Interviewer: The target is a bacterial thioredoxin-like fold domain-containing protein: MKNNKIQNPKSKIQNSPSDGGDACHVMEEGEILNPHLTELPLHEAILYGDRVLTAKFSKRLSCAIKHLPIRLRFRYEHSTEAAIEAGIAKDPTLVLDGEIFLEGLVPAEEITEKFERWLAREDPKSS

The starting antibody Fv is: VH: EVQLVQSGAEVKKPGESLKISCKGSGYTFILASIGWVRQMPGKGLEWMGIILLLVSVARYSPSFQGQVTISADKSITTAYLQWSSLKASDTAMYYCARIGGSESGDNLHWGQGTLVTVSS VL: DIVMTQTPLSSPVTLGQPASISCRSSQSLVDFYGDNELYWLQQRPGQPPRLLIYEASNRASGVPDRFSGSGAGTDFTLKISRVEAEDVGVYYCMQLVEDPFTFGGGTKVEIK

Folding the sequences together gives this model.
């Protein structure tokens, strides 16, 4: 199953039954993804880049992690000066908890896979 | 292919302990949750609780809080439902369910069930 | 807790005819993502539950297209366009928006 797009990117209004029900959306500044997972730590995500590319990426991100055990607070950073200071070389770039996480505009499936690998590494019992 | 395989049927007496299991395969175990559901004979489905496997945190429906323990062993991809002292009213079918993860169209899968019979 | 109310309790249907099952919730089932977290399950006699419909309207893998779900918010419907003998069983709606997760009381579909 793959989450489909939402009709209004900022709205909590559900898709109508005739529209299939997917909820991908362009994320808002300060939005928390998976806010109901209150037992999980809140991770900080900053998406650097151009307004058009970051909007596309954020829409893919909202779908990509819906069913994953992760809770994110999301911000945009559109300043070229801030990107240079943070060492960002590609547009867009997702920074997770201060570390470069994904570079470039990638498919939602690649975003999901990166988060899955990252989440699986947080289990110290696997080593 | 996602599979949840539960331990076999149990016949117990009141006051005995019991731990039944649910082994997951075909997916990354810690990225999903495992829920437990009771079905009393001839009745509908009742939510008992869930374990968030990444952080090993269990949450219980109020009706079952303090009545059962939900746990997991990540090294063998297995979740457990446990009673310290069974009652005759615990006679039921118990299902585990996988909730969440990244699988398309498949974010809710069910085990085959474990029949628990507690006879006085 | 979100109360899930199913009607009818029993739906005897002539083979080949349609069946319609209603599920109404005491609160909206729309989650943070704008999706309706309403799920339809089938339980055939002697079998575990099986996912039919996820997020109100999407058929799970391997579910025949004679099954369809519709609705939003608090009012949802499962339809079987032409009931077959293998469709006999109990159907449940389930919400996954708010803990504790809750089920409808079930609707028994049987051939008359």
């Amino acid at each position: 199953m793959k989450n489909n797009k939402i009709q209004n990117p900022k709205s909590k209004i559900q898709n109508s039954p005739s529209d299939g029900g997917d909820a991908c959306h362009v994320m808002e500044e300060g939005e928390i993804l998976n806010p109901h997972l209150t037992e999980l730590p809140l991770h900080e995500a900053i998406l650097y880049g151009d307004r058009v590319l970051t909007a596309k990426f954020s829409k893919r991100l909202s779908c990509a992690i819906k069913h994953l055990p992760i809770r994110l607070r999301f911000r945009y950073e559109h300043s070229t000066e801030a990107a240079i200071e943070a060492g960002i070389a590609k547009d867009p770039t997702l920074v997770l908890d201060g570390e470069i996480f994904l570079e470039g505009l990638v498919p939602a499936e690649e975003i999901t896979e990166k988060f899955e690998r990252w989440l699986a590494r947080e289990d110290p019992k696997s080593s | 292919e996602v599979q949840l395989v539960q331990s076999g049927a149990e016949v117990k007496k009141p006051g005995e302990s019991l731990k039944i299991s649910c082994k997951g395969s075909g997916y990354t175990f810690i990225l999903a949750s495992i829920g437990w559901v009771r079905q009393m004979p001839g009745k509908g489905l009742e939510w008992m609780g869930i374990i968030l496997l990444l952080v090993s945190v269990a949450r219980y429906s109020p009706s079952f809080q303090g009545q059962v323990t939900i746990s997991a062993d990540k090294s063998i991809t297995t979740a457990y439902l446990q009673w310290s002292s069974l009652k005759a009213s615990d006679t039921a079918m118990y299902y585990c369910a996988r909730i969440g993860g990244s699988e398309s169209g498949d974010n809710l899968h069910w085990g085959q069930g474990t029949l628990v019979t507690v006879s006085s | 807790d979100i109360v899930m109310t199913q009607t009818p309790l029993s739906s005897p249907v002539t083979l080949g005819q349609p069946a319609s099952i209603s599920c109404r919730s005491s609160q909206s089932l729309v989650d943070f993502y704008g999706d309706n977290e309403l799920y339809w399950l089938q339980q055939r006699p002697g079998q575990p539950p099986r996912l039919l419909i996820y997020e109100a309207s999407n058929r799970a893998s391997g579910v025949p297209d004679r099954f369809s779900g519709s609705g939003a918010g608090t009012d949802f419907t499962l339809k079987i366009s032409r009931v077959e003998a293998e469709d006999v069983g109990v159907y449940y709606c389930m919400q996954l928006v708010e803990d504790p997760f809750t089920f409808g009381g079930g609707t028994k579909v049987e051939i008359k």

Designer: Nothing here is measured; every structure and every effect on binding is a model's prediction.

Interviewer: With H: and L: marking the heavy and light chains, each numbered sequentially, the first trial is L:Y33→N. Does it weaken binding?

Designer: Yes, it is predicted to. An aromatic ring in CDR-L1 gives way to a smaller amide, but neither version has a reliable placement on the target, so contacts cannot explain the loss. The starting design remains the current lead.

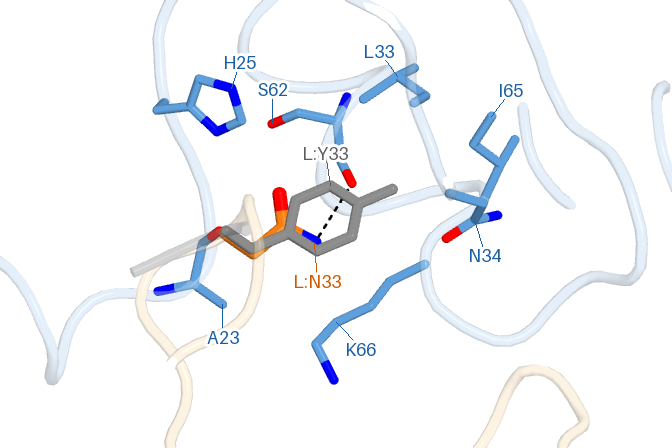
L:Y33→N, with the old side chain gray, the new one orange and target residues, including H25, N34 and K66, blue. Each close-up shows one of several predicted models, with close polar atoms joined by dashes; a bond that most other predictions lack is treated as absent in the text.

Interviewer: Characterise the effect of H:L31→S/H:V57→N on binding.

Designer: Unfavourable: predicted binding suffers. Two hydrophobic side chains, in CDR-H1 and CDR-H2, become polar. Losing nonpolar surface may matter, but the binding geometry is still uncertain and the two effects cannot be separated.

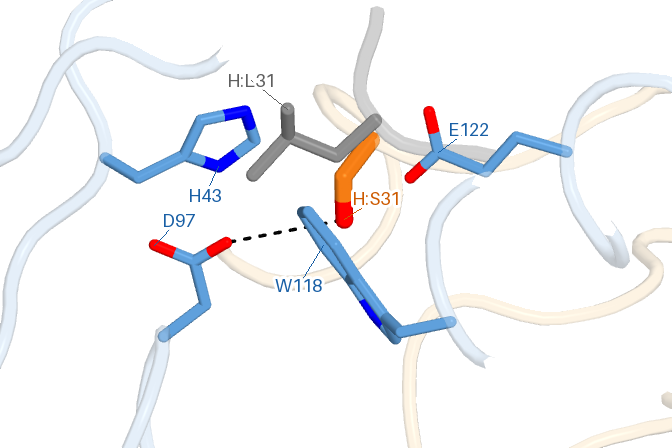
H:L31→S near target H43, W118 and E122, with the old binder laid onto the new pose.

Interviewer: Suppose someone swaps in H:V57→I alone. Is that an upgrade?

Designer: No, a predicted downgrade. Isoleucine keeps this CDR-H2 position branched and hydrophobic while adding one carbon. Without a dependable pose, the reason stays unknown.

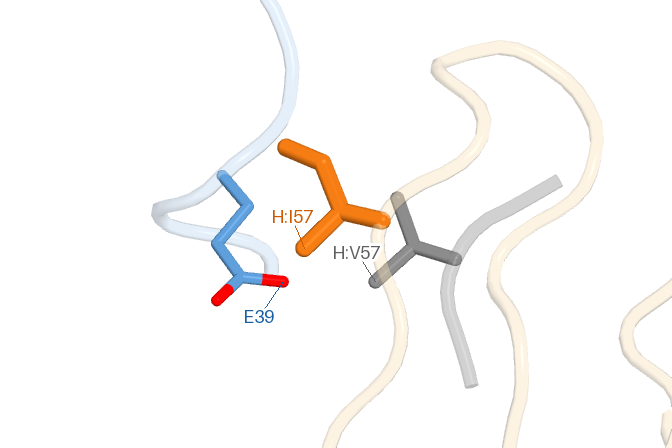
H:V57→I beside target E39.

Interviewer: How should H:G105→I rank against the current lead?

Designer: Above it in predicted binding, so it is carried forward. The antibody now settles into a defined pose, although H:I105 makes no consistent contact with the target. Glycine allows many backbone shapes, so isoleucine may help indirectly by restricting CDR-H3.

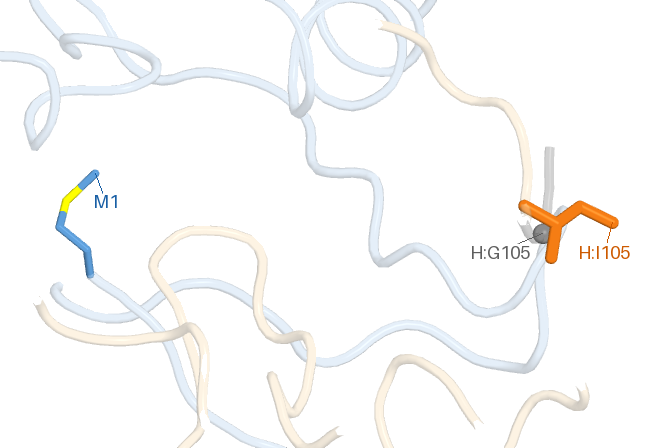
H:G105→I with target M1.

Interviewer: Sort H:E103→S/L:Y33→S into a bin: stronger binder, weaker binder or no change.

Designer: Stronger binder, as modelled, and both replacements join the current lead. L:Y33 hydrogen-bonds to target N34 and rests against it, S62 and K66. Serine keeps the last two contacts, and its backbone hydrogen-bonds to the backbone of target H25. In CDR-H3, H:E103 has no regular partner, while H:S103 just grazes target E116.

The pose also shifts: L:F32 meets target N34 and K66, H:N107 meets target H67, and H:T77 leaves target K125. Serine may let CDR-L1 sit closer, and removing an acid near target E116 may ease repulsion, but this trial cannot divide the credit.

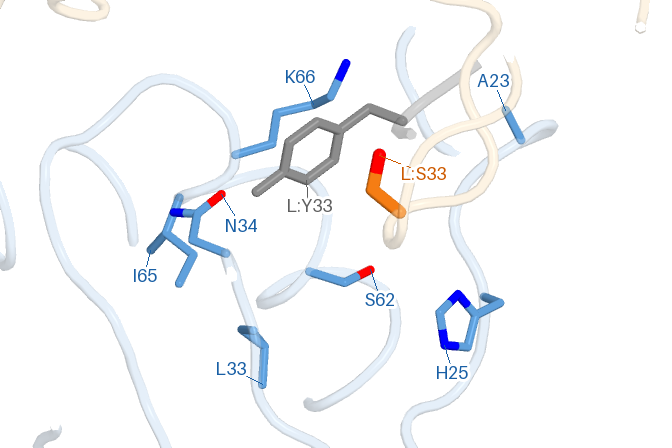
L:Y33→S among target H25, N34, S62 and K66.

Interviewer: What is your verdict on H:I105→V/L:A60→L: a help, a hindrance or neither?

Designer: A hindrance, by prediction. One side chain shrinks in CDR-H3 and another grows in CDR-L2, with neither holding a target contact before or after. Elsewhere, H:S103 gains contact with target T112 and H:S102 loses its hydrogen bond to target E116. That suggests a small loop rearrangement, but does not clearly explain the result.

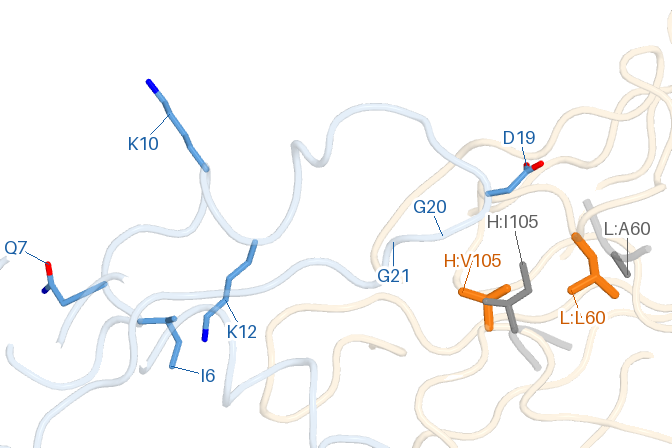
H:I105→V/L:A60→L with target residues including I6, K10, K12 and D19.

Interviewer: Does H:L31→Y weaken binding?

Designer: Yes, sharply, in the prediction. In the current lead, this leucine nestles against target P69, E116 and L119. With tyrosine, the model no longer places the antibody reliably. I infer that the long, rigid ring fits poorly on a partly hydrophobic patch that accommodates leucine.

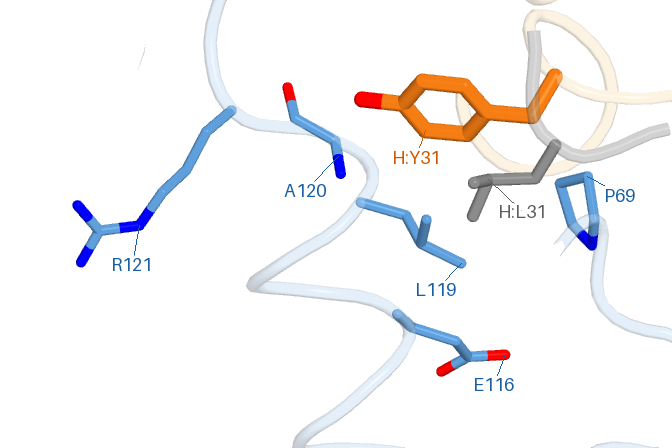
H:L31→Y laid onto the earlier pose, near target P69, E116 and L119.

Interviewer: How would you characterise H:L52→D?

Designer: Very unfavourable: computed binding suffers badly. The CDR-H2 leucine only brushes target L37 and E39, yet aspartate leaves the pose unresolved. A negative charge beside target E39 plausibly causes repulsion, and a carboxylate is costly to shield from water. Even a light contact can limit which chemistry fits.

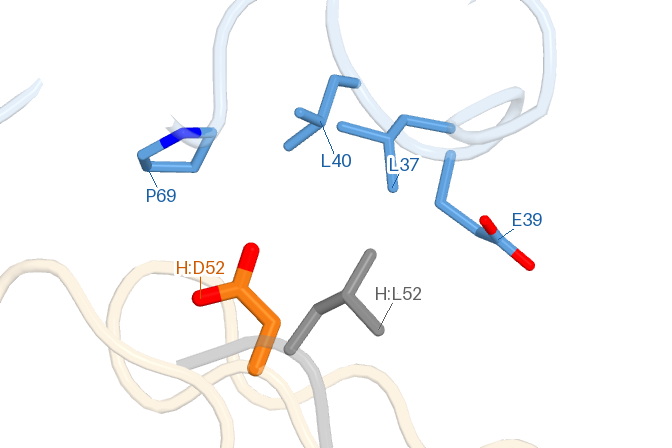
H:L52→D laid onto the earlier pose, near target L37, E39 and L40.

Interviewer: Would swapping in H:L31→P be an upgrade?

Designer: No, a large predicted downgrade. Leucine's packing against target P69, E116 and L119 gives way to an uncertain pose. Proline is nonpolar too, but it has less reach and constrains the backbone. Together with tyrosine, it suggests that this site depends on leucine's shape.

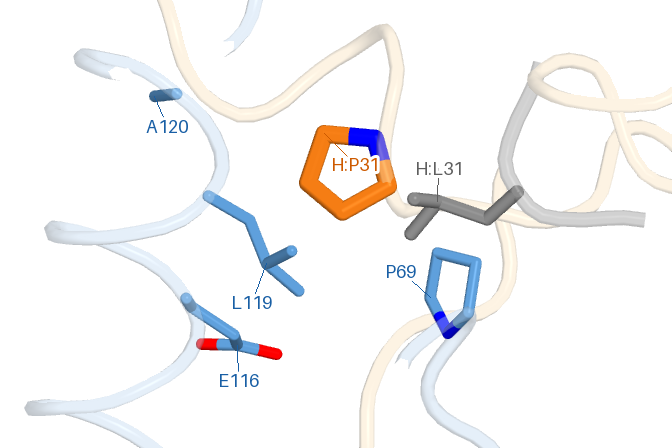
H:L31→P with target P69, E116, L119 and A120.

Interviewer: Where does L:D35→L rank against the current lead?

Designer: Far above it in predicted binding, and it becomes the current lead. The CDR-L1 aspartate lies against target A23 and K66 and forms a salt bridge with that lysine. Leucine gives up the bridge, keeps both packing contacts and adds target C24. Elsewhere, H:R59 gains a hydrogen bond to the backbone of target H36, while H:S102 loses its bond to target E116.

Target K66 still pairs with L:D31, L:E37 and L:E55, so another acid may be dispensable. Leucine probably better suits the nonpolar surface of alanine, cysteine and the lysine's carbon chain.

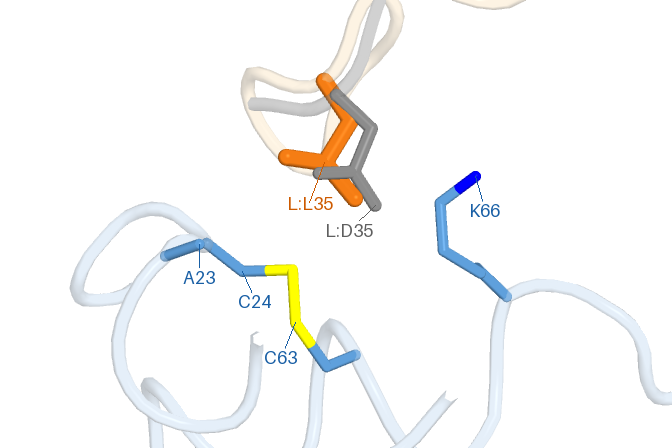
L:D35→L beside target A23, C24, C63 and K66.

Interviewer: Which bin takes H:R59→Y/H:S103→N: stronger, weaker or unchanged?

Designer: Much weaker, as predicted. H:R59 lies against target E39, forms a salt bridge with it and hydrogen-bonds to the backbone of target H36. H:S103 bonds through its own backbone to target E116. The variant has no trustworthy pose. Tyrosine cannot supply arginine's charge, which is a likely cost, though the asparagine may contribute.

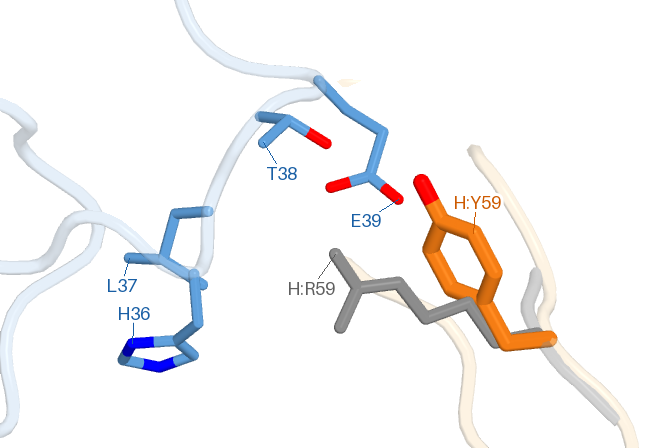
H:R59→Y laid onto the earlier pose, near target H36, L37, T38 and E39.

Interviewer: Is H:I30→V/H:R59→Q a help, a hindrance or neither?

Designer: A major hindrance to modelled binding, with no settled pose. Valine shortens a side chain that touches target D123. Glutamine can donate hydrogen bonds, but cannot replace the salt bridge to target E39. Both trials that remove H:R59 point to its importance, although neither isolates it.

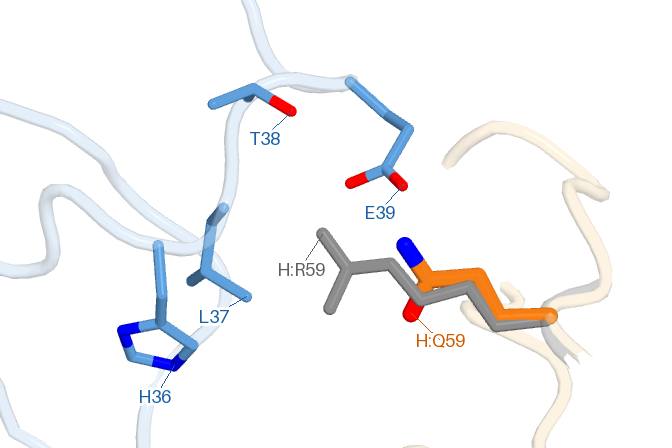
H:R59→Q laid onto the earlier pose, beside target H36 through E39.

Interviewer: Does H:N107→P weaken binding?

Designer: No, predicted binding looks about the same, and the current lead stays. The asparagine both touches and hydrogen-bonds to target H67, whereas proline only touches it. The pose shifts, and H:S102 regains its hydrogen bond to target E116. Either that compensates, or the lost bond contributes little.

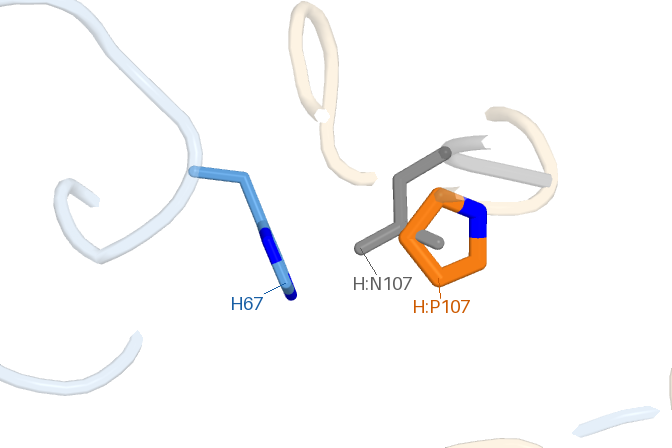
H:N107→P beside target H67.

Interviewer: Characterise the effect of L:S33→Y.

Designer: Strongly unfavourable in the prediction. Serine contacts target C24, S62 and K66 and pairs backbone to backbone with target H25. Tyrosine recovers its hydrogen bond to target N34 but loses C24 and H25. Its neighbours suffer too: L:D31 loses its salt bridge to target K66, and L:F32 leaves target N34 and S62.

This reversal isolates the position and shows that serine matters in the current lead. It probably lets the whole loop seat properly. Merely being smaller than tyrosine seems insufficient, given asparagine's result in the starting design.

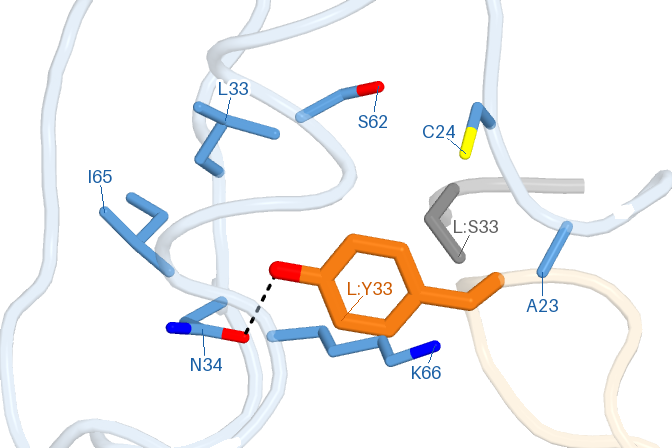
L:S33→Y among target C24, N34, S62 and K66.

Interviewer: Suppose H:L52→N goes in. Is that an upgrade?

Designer: No, a computed downgrade. In the current lead, the leucine rests against target L40. Asparagine instead touches and hydrogen-bonds to target E39, while H:R59 loses its bond to the backbone of target H36. Since aspartate also fares poorly, hydrophobic packing seems worth more here than a new polar contact.

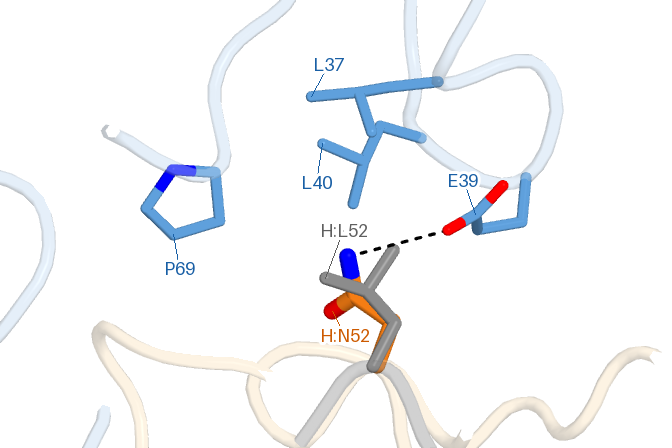
H:L52→N with target L37, E39, L40 and P69.

Interviewer: How does H:L31→I/L:S33→R rank against the current lead?

Designer: Far below it in predicted binding, and its placement is unreliable. Isoleucine moves the branch point of the side chain fitted against target P69, E116 and L119. Arginine brings bulk and positive charge to serine's place beside target H25 and K66. Either could disrupt the fit, so neither takes the blame alone.

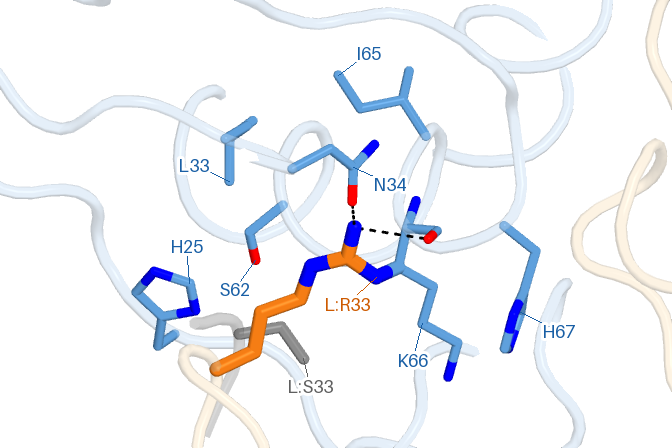
L:S33→R among target H25, N34, S62 and K66.

Interviewer: Which design is best overall?

Designer: The one carrying H:E103→S/H:G105→I/L:Y33→S/L:D35→L, which is predicted to bind far better than the start, with a confidently modelled interface: VH: EVQLVQSGAEVKKPGESLKISCKGSGYTFILASIGWVRQMPGKGLEWMGIILLLVSVARYSPSFQGQVTISADKSITTAYLQWSSLKASDTAMYYCARIGGSSSIDNLHWGQGTLVTVSS VL: DIVMTQTPLSSPVTLGQPASISCRSSQSLVDFSGLNELYWLQQRPGQPPRLLIYEASNRASGVPDRFSGSGAGTDFTLKISRVEAEDVGVYYCMQLVEDPFTFGGGTKVEIK

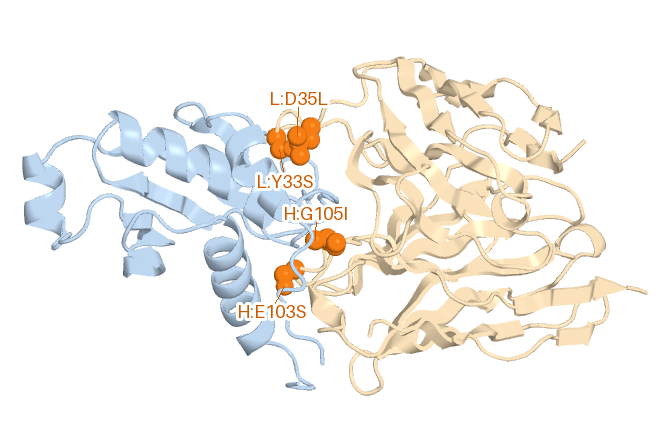
The whole final complex, with the target pale blue, the binder pale orange and side chains that differ from the start as orange spheres.

Interviewer: What does this target want from a binder?

Designer: The predictions favour surrounding target K66 with both charge and packing. L:D31, L:E37 and L:E55 supply salt bridges, while aromatic L:F32 lies against the lysine and target L33, N34, P35 and S62. Small L:S33 pairs with the backbone of target H25, and hydrophobic L:L35 covers target A23 and C24.

On the heavy chain, they favour leucine at H:31, against target P69, E116 and L119, and at H:52, against target L40. H:I30, H:L54, H:V55 and H:V57 add nonpolar contacts, and positive H:R59 appears well matched to target E39. In CDR-H3, the backbones of H:G101 and H:S103 bond to target H67 and E116 respectively. Isoleucine is preferred to glycine at H:105, where it ends up against target S16 and P17, and H:107 tolerates proline.

They disfavour tyrosine or proline at H:31, aspartate or asparagine at H:52, tyrosine at L:33, aspartate at L:35 and, less certainly, removing the charge at H:59. An extra hydrogen bond or salt bridge seems a poor trade here when it displaces good packing or unsettles neighbouring contacts.